Target, an SseB protein N-terminal domain-containing protein from Bacteroidota (possibly one domain of it): MNSSAHNDIDLLLEKAKSSGRNEDLSALWKAALSLPQWHFITQQTANIEDRKPAVGMVDNKPWVFLFTDRQRAQEYGRTVKDGGFVDESGNVMVISTDTQRAIDYLLALASQGVYGLRFNELNGWFSPIGNLPAIIKHVHKG

Starting design, a 71-residue minibinder: MKKKPKLYYEDGRLVLENVKDEEEAKKIVKEYLKKKGLNPLDNPNILINDDGEKFISFIDEDGDFLAFVKI

A model of the two together, with the target as the first chain:
Amino acid sequence: MNSSAHNDIDLLLEKAKSSGRNEDLSALWKAALSLPQWHFITQQTANIEDRKPAVGMVDNKPWVFLFTDRQRAQEYGRTVKDGGFVDESGNVMVISTDTQRAIDYLLALASQGVYGLRFNELNGWFSPIGNLPAIIKHVHKG
Amino acid sequence: MKKKPKLYYEDGRLVLENVKDEEEAKKIVKEYLKKKGLNPLDNPNILINDDGEKFISFIDEDGDFLAFVKI
Repeated sequence: MNSSAHNDIDLLLEKAKSSGRNEDLSALWKAALSLPQWHFITQQTANIEDRKPAVGMVDNKPWVFLFTDRQRAQEYGRTVKDGGFVDESGNVMVISTDTQRAIDYLLALASQGVYGLRFNELNGWFSPIGNLPAIIKHVHKG
Repeated sequence: MKKKPKLYYEDGRLVLENVKDEEEAKKIVKEYLKKKGLNPLDNPNILINDDGEKFISFIDEDGDFLAFVKI
């Protein structure tokens, strides 16, 4: 079941990239919003309660990185040289959160100046966080 | 020789060529949409394929996708 959901996101993304059609981008977002959880990577801190989703500068704008499953988060966290995402046991530190709570958190980040979100970095898609309310409205219509 | 930006349909997909960067692309597509009486949000969603080709997607505040443009 989880493996099927993982493949569905990749297939939907590739379809949207190749077709350039709104229907395919819509299907990608519907699938992402249907997930029970979204996943973030975090840097190690002395106090676990201080761990927060990673925000990085890309093109001089702050972006939060998130993932449709834990495996993708772990893979990305291992590839970021000197990023601090790997704990002392060699495991990537992942925060997994109910999708609605993740959305609320992202909107709070936007109010604090975080420009956008990057889903599934290295083979994913990007959105300004401010577009999320419109995207959610779109998905609820259909 | 610098070529002019060119916005056209190819195989049912809107294509924008000869832009120097993403900001110029956003400006041109937003002007096009506004001329059609549409009101896109300021910043698009972005997708990049394996060949490095970039697509931008505009949505309005009512949740209607307005354009999905290859750049």

The site combines a target strand around F126 and S127 with two largely helical stretches, A16 to S26 and N131 to K141. The binder's third strand hydrogen-bonds to that target strand, while its loops and other strands rest against the helical stretches. The structures and outcomes here are all computed rather than measured, so read every effect on binding as a prediction.

Each variant is made from, and compared with, the best design so far, called the template.

## R13->K

R13->K likely makes a poorer binder than the template. On the binder's second strand, R13 hydrogen-bonds to the backbone of target S18 and rests against S19. Lysine does the same and keeps the positive charge, so the contacts do not explain the drop. Arginine's broad, flat tip may simply fit this spot better, and R13 stays.

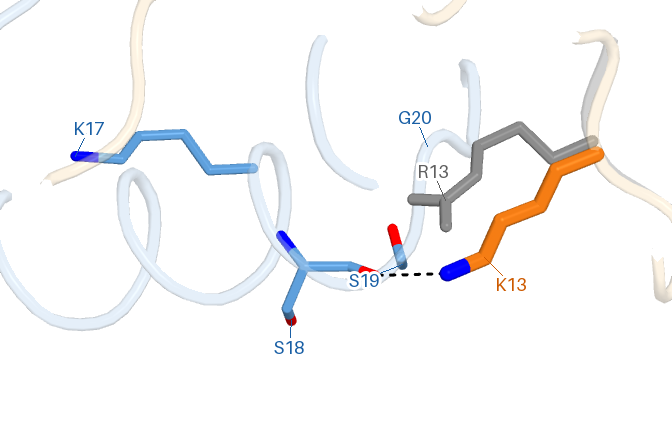
R13->K beside target K17, S18, S19 and G20, with the old side chain in gray, the new one in orange and target residues in blue. Here and below, any dashes link polar atoms that lie close in one sampled model; the description keeps to bonds found in a majority of the models.

## E61->L

In the E61->L variant, predicted binding is far weaker than in the template. E61 lies in a binder loop and hydrogen-bonds through its backbone to target K137. With leucine, the binder can no longer be placed reliably on the target. Leucine has the same backbone groups, so the side chain presumably matters: an acid may suit the approach to target K137 and K141 better than a hydrocarbon does. The template keeps E61.

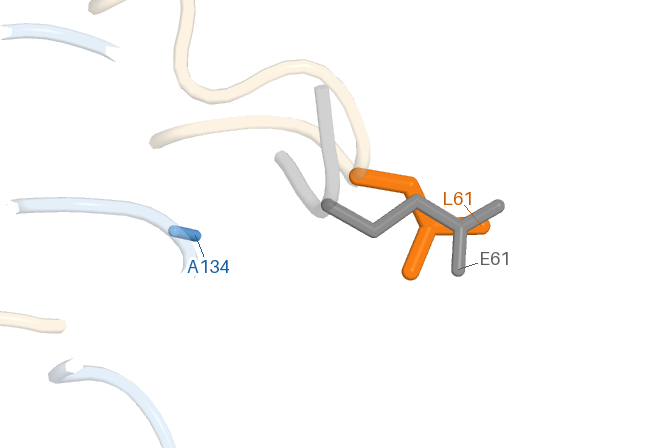
E61->L, shown with target A134.

## N45->T

The likely effect of N45->T is that binding gets stronger. Both residues, on the binder's third strand, hydrogen-bond to target S127 and pack against it. Since the partner is unchanged, the gain may come from shape. Threonine branches at its beta carbon and favors extended backbones, so it could steady the strand while still offering a polar group. This variant becomes the template.

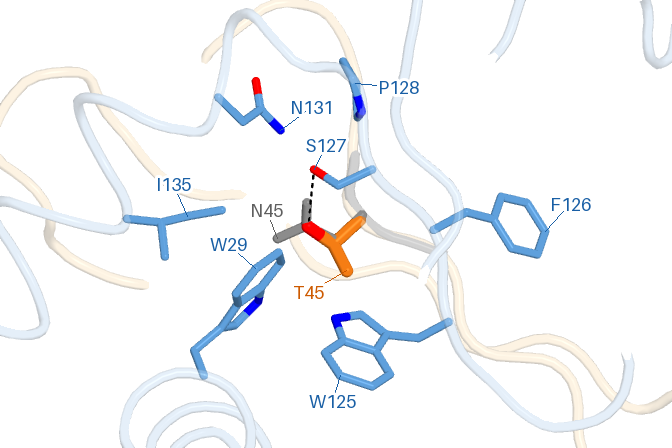
N45->T among target W29, F126, S127, N131 and I135.

## K26->I

Let's talk about K26->I. It is predicted to hurt binding. K26, in the binder's first helix, lies near the like charge of target K61, whereas isoleucine makes no lasting contact with the target. Removing an apparent repulsion ought to help, so the contacts leave this result unexplained. Lysine may serve the binder's own helix better, and it is retained.

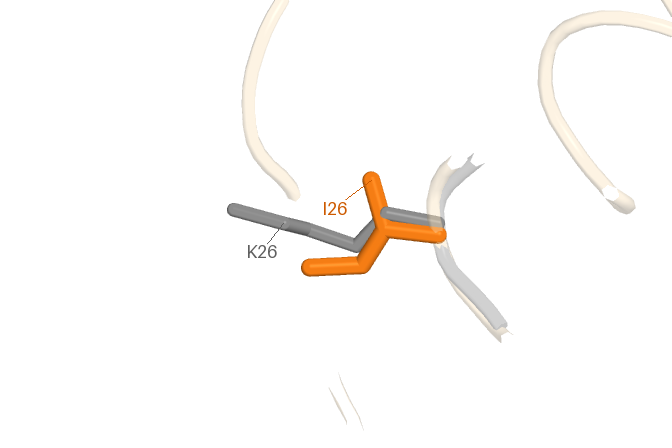
K26->I, with no target residue near enough to be drawn.

## I56->L

I56->L likely leaves the binder on par with the template. Neither side chain at this fourth-strand position has a steady partner on the target. Elsewhere, binder F68 loses its contact with target A16, apparently at little cost. Exchanging one hydrophobic isomer for another seems tolerable here, but it offers no gain and is not carried forward.

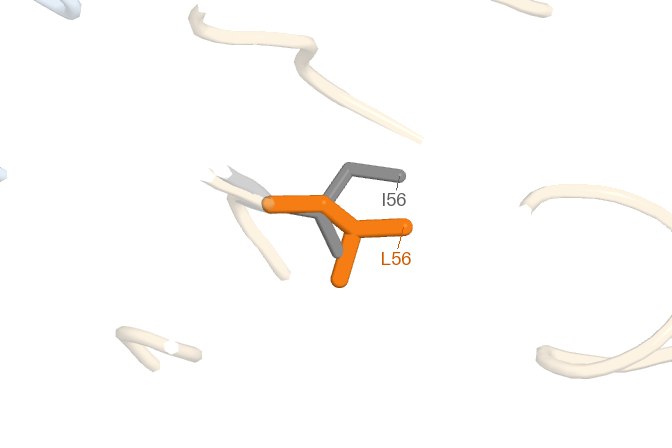
I56->L, with no target residue close enough to appear.

## N49->K

In the N49->K variant, the modelled bond with the target is far weaker than in the template. Position 49, on the binder's third strand, lies against target K17 before and after. Bringing a positive charge up to that lysine may be costly in this template. Binder F68 also loses target A16, but the same loss seemed harmless with I56->L. The template is unchanged.

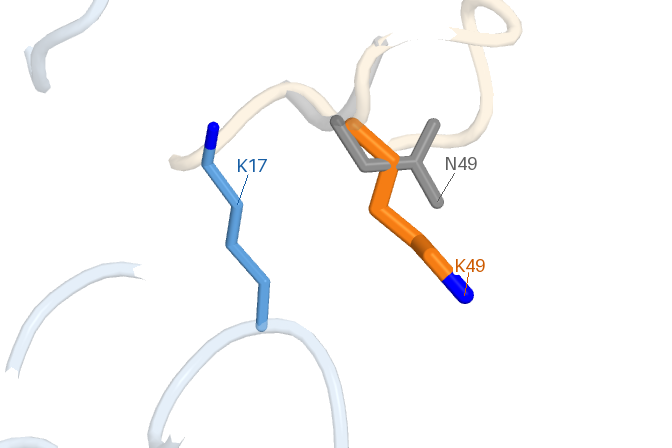
N49->K next to target K17.

## I48->P

The expected effect of I48->P is tighter binding. Like isoleucine, proline at this third-strand position packs against target F126 and makes a backbone hydrogen bond to K17. Proline has no amide hydrogen to donate, but its carbonyl can still accept a bond. Its ring may hold the backbone in a shape suited to binding, which would explain a gain without new partners. P48 joins T45 in the template.

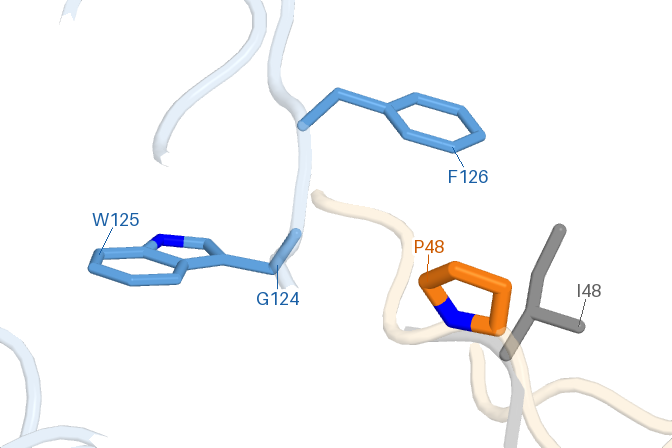
I48->P alongside target G124, W125 and F126.

## F65->R

Consider F65->R. It is predicted to hurt binding badly. From a binder loop, F65 reaches target N22, L25, S26 and H138, bridging the two helical stretches. The arginine variant yields no dependable model of the complex. A reasonable inference is that this niche favors a nonpolar occupant and cannot repay the cost of stripping water from a charged group. F65 stays.

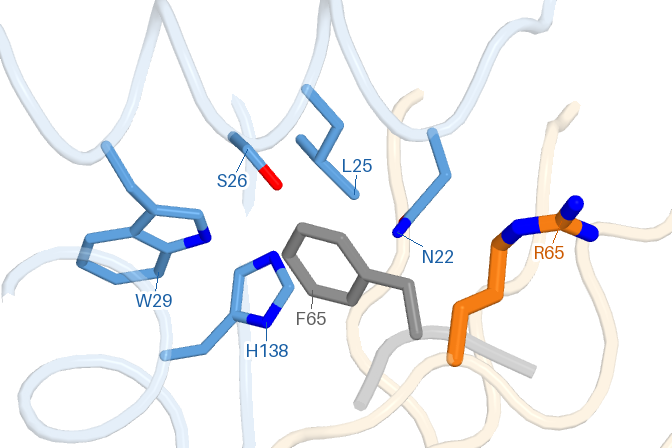
F65->R among target N22, L25, S26, W29 and H138.

## L41->I

L41->I likely gives a far poorer binder than the template. L41, in the loop before the binder's third strand, packs against target N131, while isoleucine only grazes N131 and A134. The two side chains are equal in size and similarly hydrophobic, which points to shape: branching nearer the backbone may spoil the fit. The template keeps leucine.

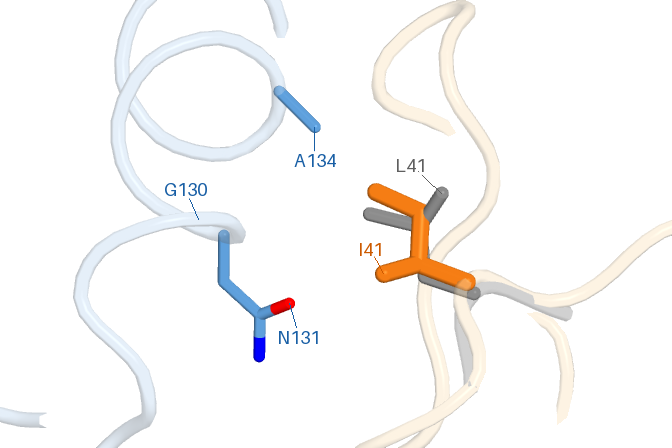
L41->I beside target G130, N131 and A134.

## I59->V

In the I59->V variant, computed binding is about as strong as in the template. On the binder's fourth strand, I59 lies against target A134 and I135. The shorter valine meets N131 and A134 instead, and binder F65 loses touch with target S26. This helical surface seems able to accommodate either branched side chain. With nothing gained, I59 remains.

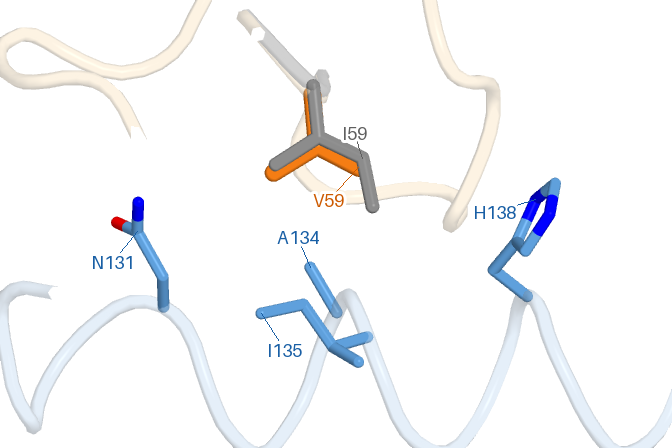
I59->V with target N131, A134, I135 and H138.

## I46->E

The likely effect of I46->E is that binding gets neither stronger nor weaker. I46, on the binder's third strand, pairs with target F126 through a backbone-to-backbone hydrogen bond and also packs against it. Glutamate preserves both interactions. That so large a chemical change makes so little difference suggests the backbone does much of the work here. The substitution is not kept.

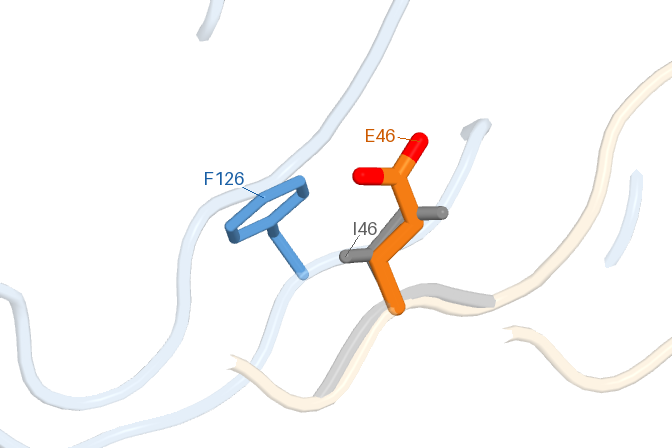
I46->E next to target F126.

## L41->T

Let's turn to L41->T. It is predicted to weaken binding greatly. Leucine lets this binder loop rest on target N131, but with threonine no trustworthy bound arrangement emerges. Threonine is smaller and more polar, and it branches at the beta carbon just as isoleucine does. Together, the two variants suggest that the position depends on leucine's particular shape, so L41 stays.

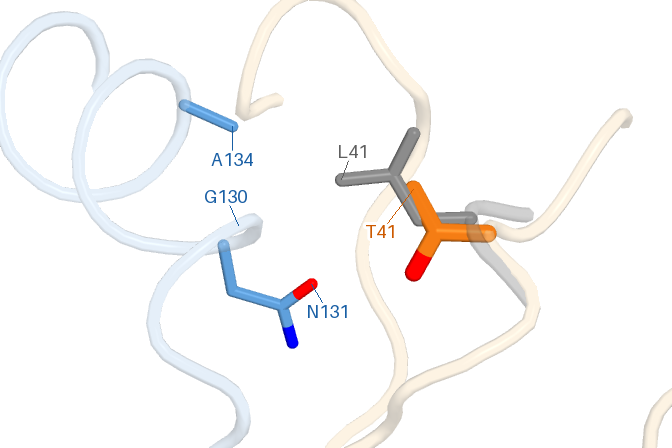
L41->T laid onto the template's pose, with target G130, N131 and A134.

## E23->T + T45->H

E23->T + T45->H likely makes a poorer binder than the template. In the binder's first helix, E23 only brushes target K61 in this template, and threonine has no steady contact at all. On the third strand, histidine keeps the hydrogen bond to target S127 but shifts its packing from S127 to N131 and I135. Either the lost acid or the bulkier ring could be responsible, since neither is tested alone. Both are set aside.

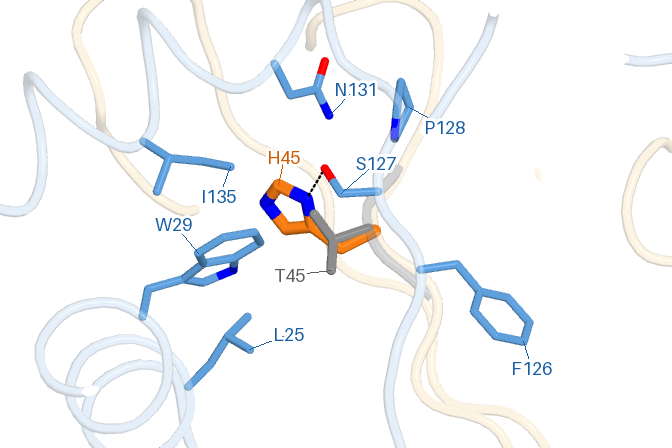
T45->H among target W29, S127, P128, N131 and I135.

## F65->L

In the F65->L variant, the predicted hold on the target is about as strong as in the template. Leucine in this binder loop still reaches target N22 and H138, though it gives up L25 and S26. Set beside the arginine result, this suggests that nonpolar bulk between the helices matters more than an aromatic ring. The template retains F65.

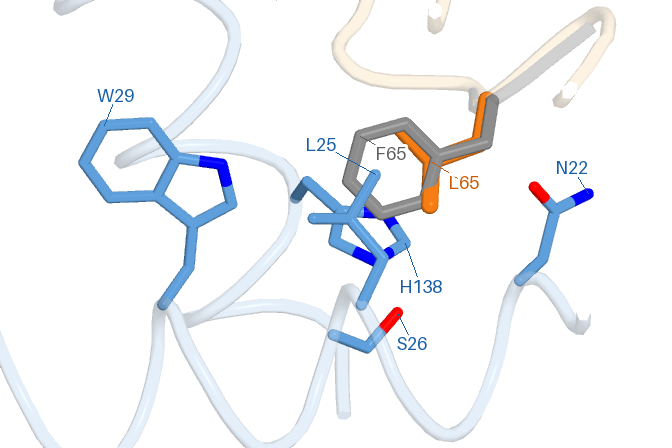
F65->L amid target N22, L25, S26, W29 and H138.

## L14->Q + N49->K

The likely effect of L14->Q + N49->K is that binding gets stronger. Position 14, on the binder's second strand, has no steady target contact with either residue. On the third strand, N49 packs against target K17, whereas K49 only skims it.

N49->K alone was predicted to be very harmful, and the looser contact may now ease repulsion between the lysines. Yet Q14 cannot simply take the credit, because the template has also acquired P48 since then. The contacts do not settle the cause. Both substitutions enter the template.

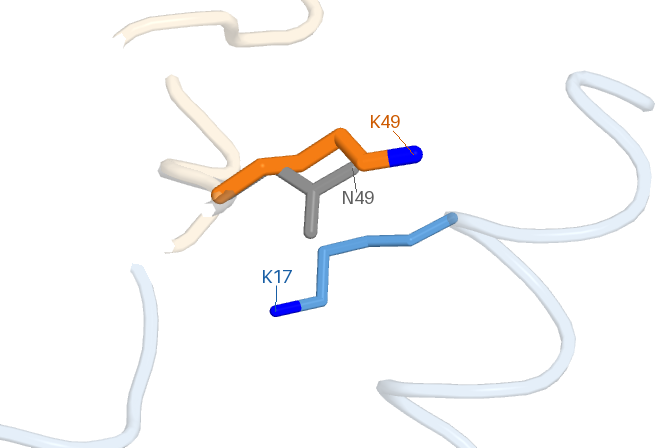
N49->K in the paired variant, beside target K17.

## P44->G

Let's look at P44->G. It is expected to hurt binding severely. P44, just before the binder's third strand, lightly touches target S127, P128 and N131, and glycine skims these and F126.

Changes then spread across the interface. Binder E23 gains a salt bridge to target K61, while binder N43 and T45 pick up target P128 and W29, respectively. Binder R13 and F68 lose their packing against target S19 and A16, and binder K26 is no longer close to target K61. Flexible glycine may loosen a loop that proline holds in shape, at a cost the new contacts cannot offset. P44 stays.

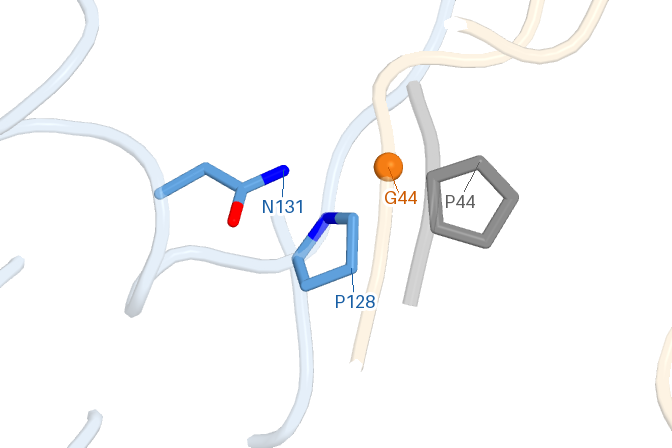
P44->G near target P128 and N131.

## A67->N

A67->N likely yields a far poorer binder than the template. On the binder's fifth strand, both residues make only glancing contact with target N22, and elsewhere binder N43 gains packing against target P128. These contacts do not account for so large a drop. The larger, polar asparagine may disturb the binder's own sheet. Alanine is kept.

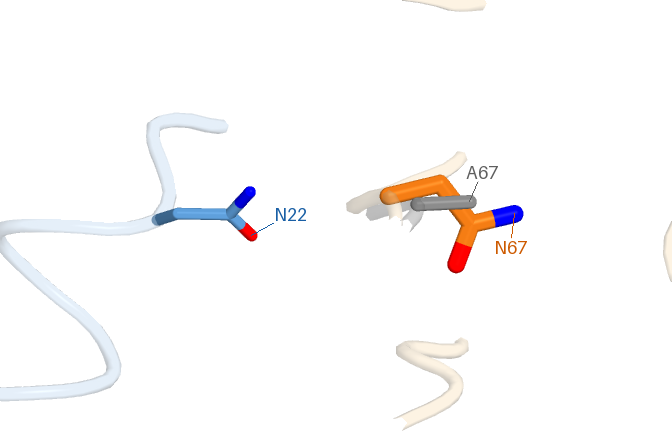
A67->N beside target N22.

## The resulting design

The best design overall carries L14->Q + N45->T + I48->P + N49->K. It is predicted to bind far better than the starting design, and its interface is modelled with confidence.

Its sequence: MKKKPKLYYEDGRQVLENVKDEEEAKKIVKEYLKKKGLNPLDNPTILPKDDGEKFISFIDEDGDFLAFVKI

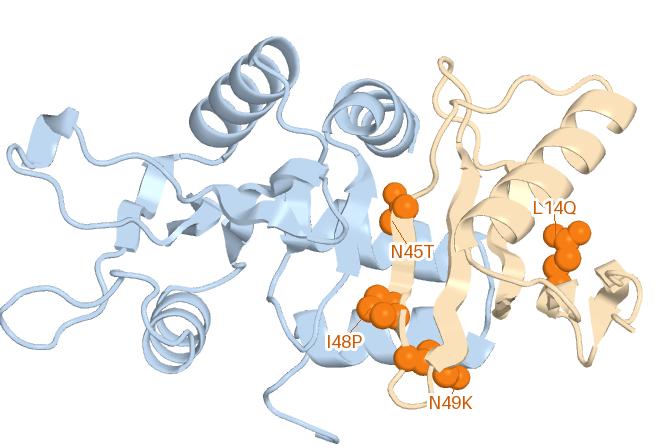
The whole final complex, with the target in pale blue, the binder in pale orange and side chains that differ from the start as orange spheres.

## What this target wants

The predictions favor a well-ordered binder strand along target F126 and S127. Compact, polar threonine suits binder position 45, proline suits 48, and P44 is best left in place just before the strand. Position 46 supplies backbone pairing and accepts isoleucine or glutamate, while L47 rests against target L13, K17, L25 and W125.

Against the target's helices, the models favor nonpolar binder side chains: leucine specifically at 41, isoleucine or valine at 59, and phenylalanine or leucine at 65. Binder F68 adds packing around target G20 to N22, though it is never varied. Among the polar positions, arginine is preferred to lysine at binder 13, and the binder's acidic loop from E61 to D64 meets target K137, H138 and K141.

In the binder, the predictions argue against beta-branched residues at 41, glycine at 44, leucine at 61, arginine at 65, asparagine at 67 and, less strongly, isoleucine at 26. Lysine at 49, beside target K17, is favored only in the design that also has Q14 and P48, so it is best carried over together with them.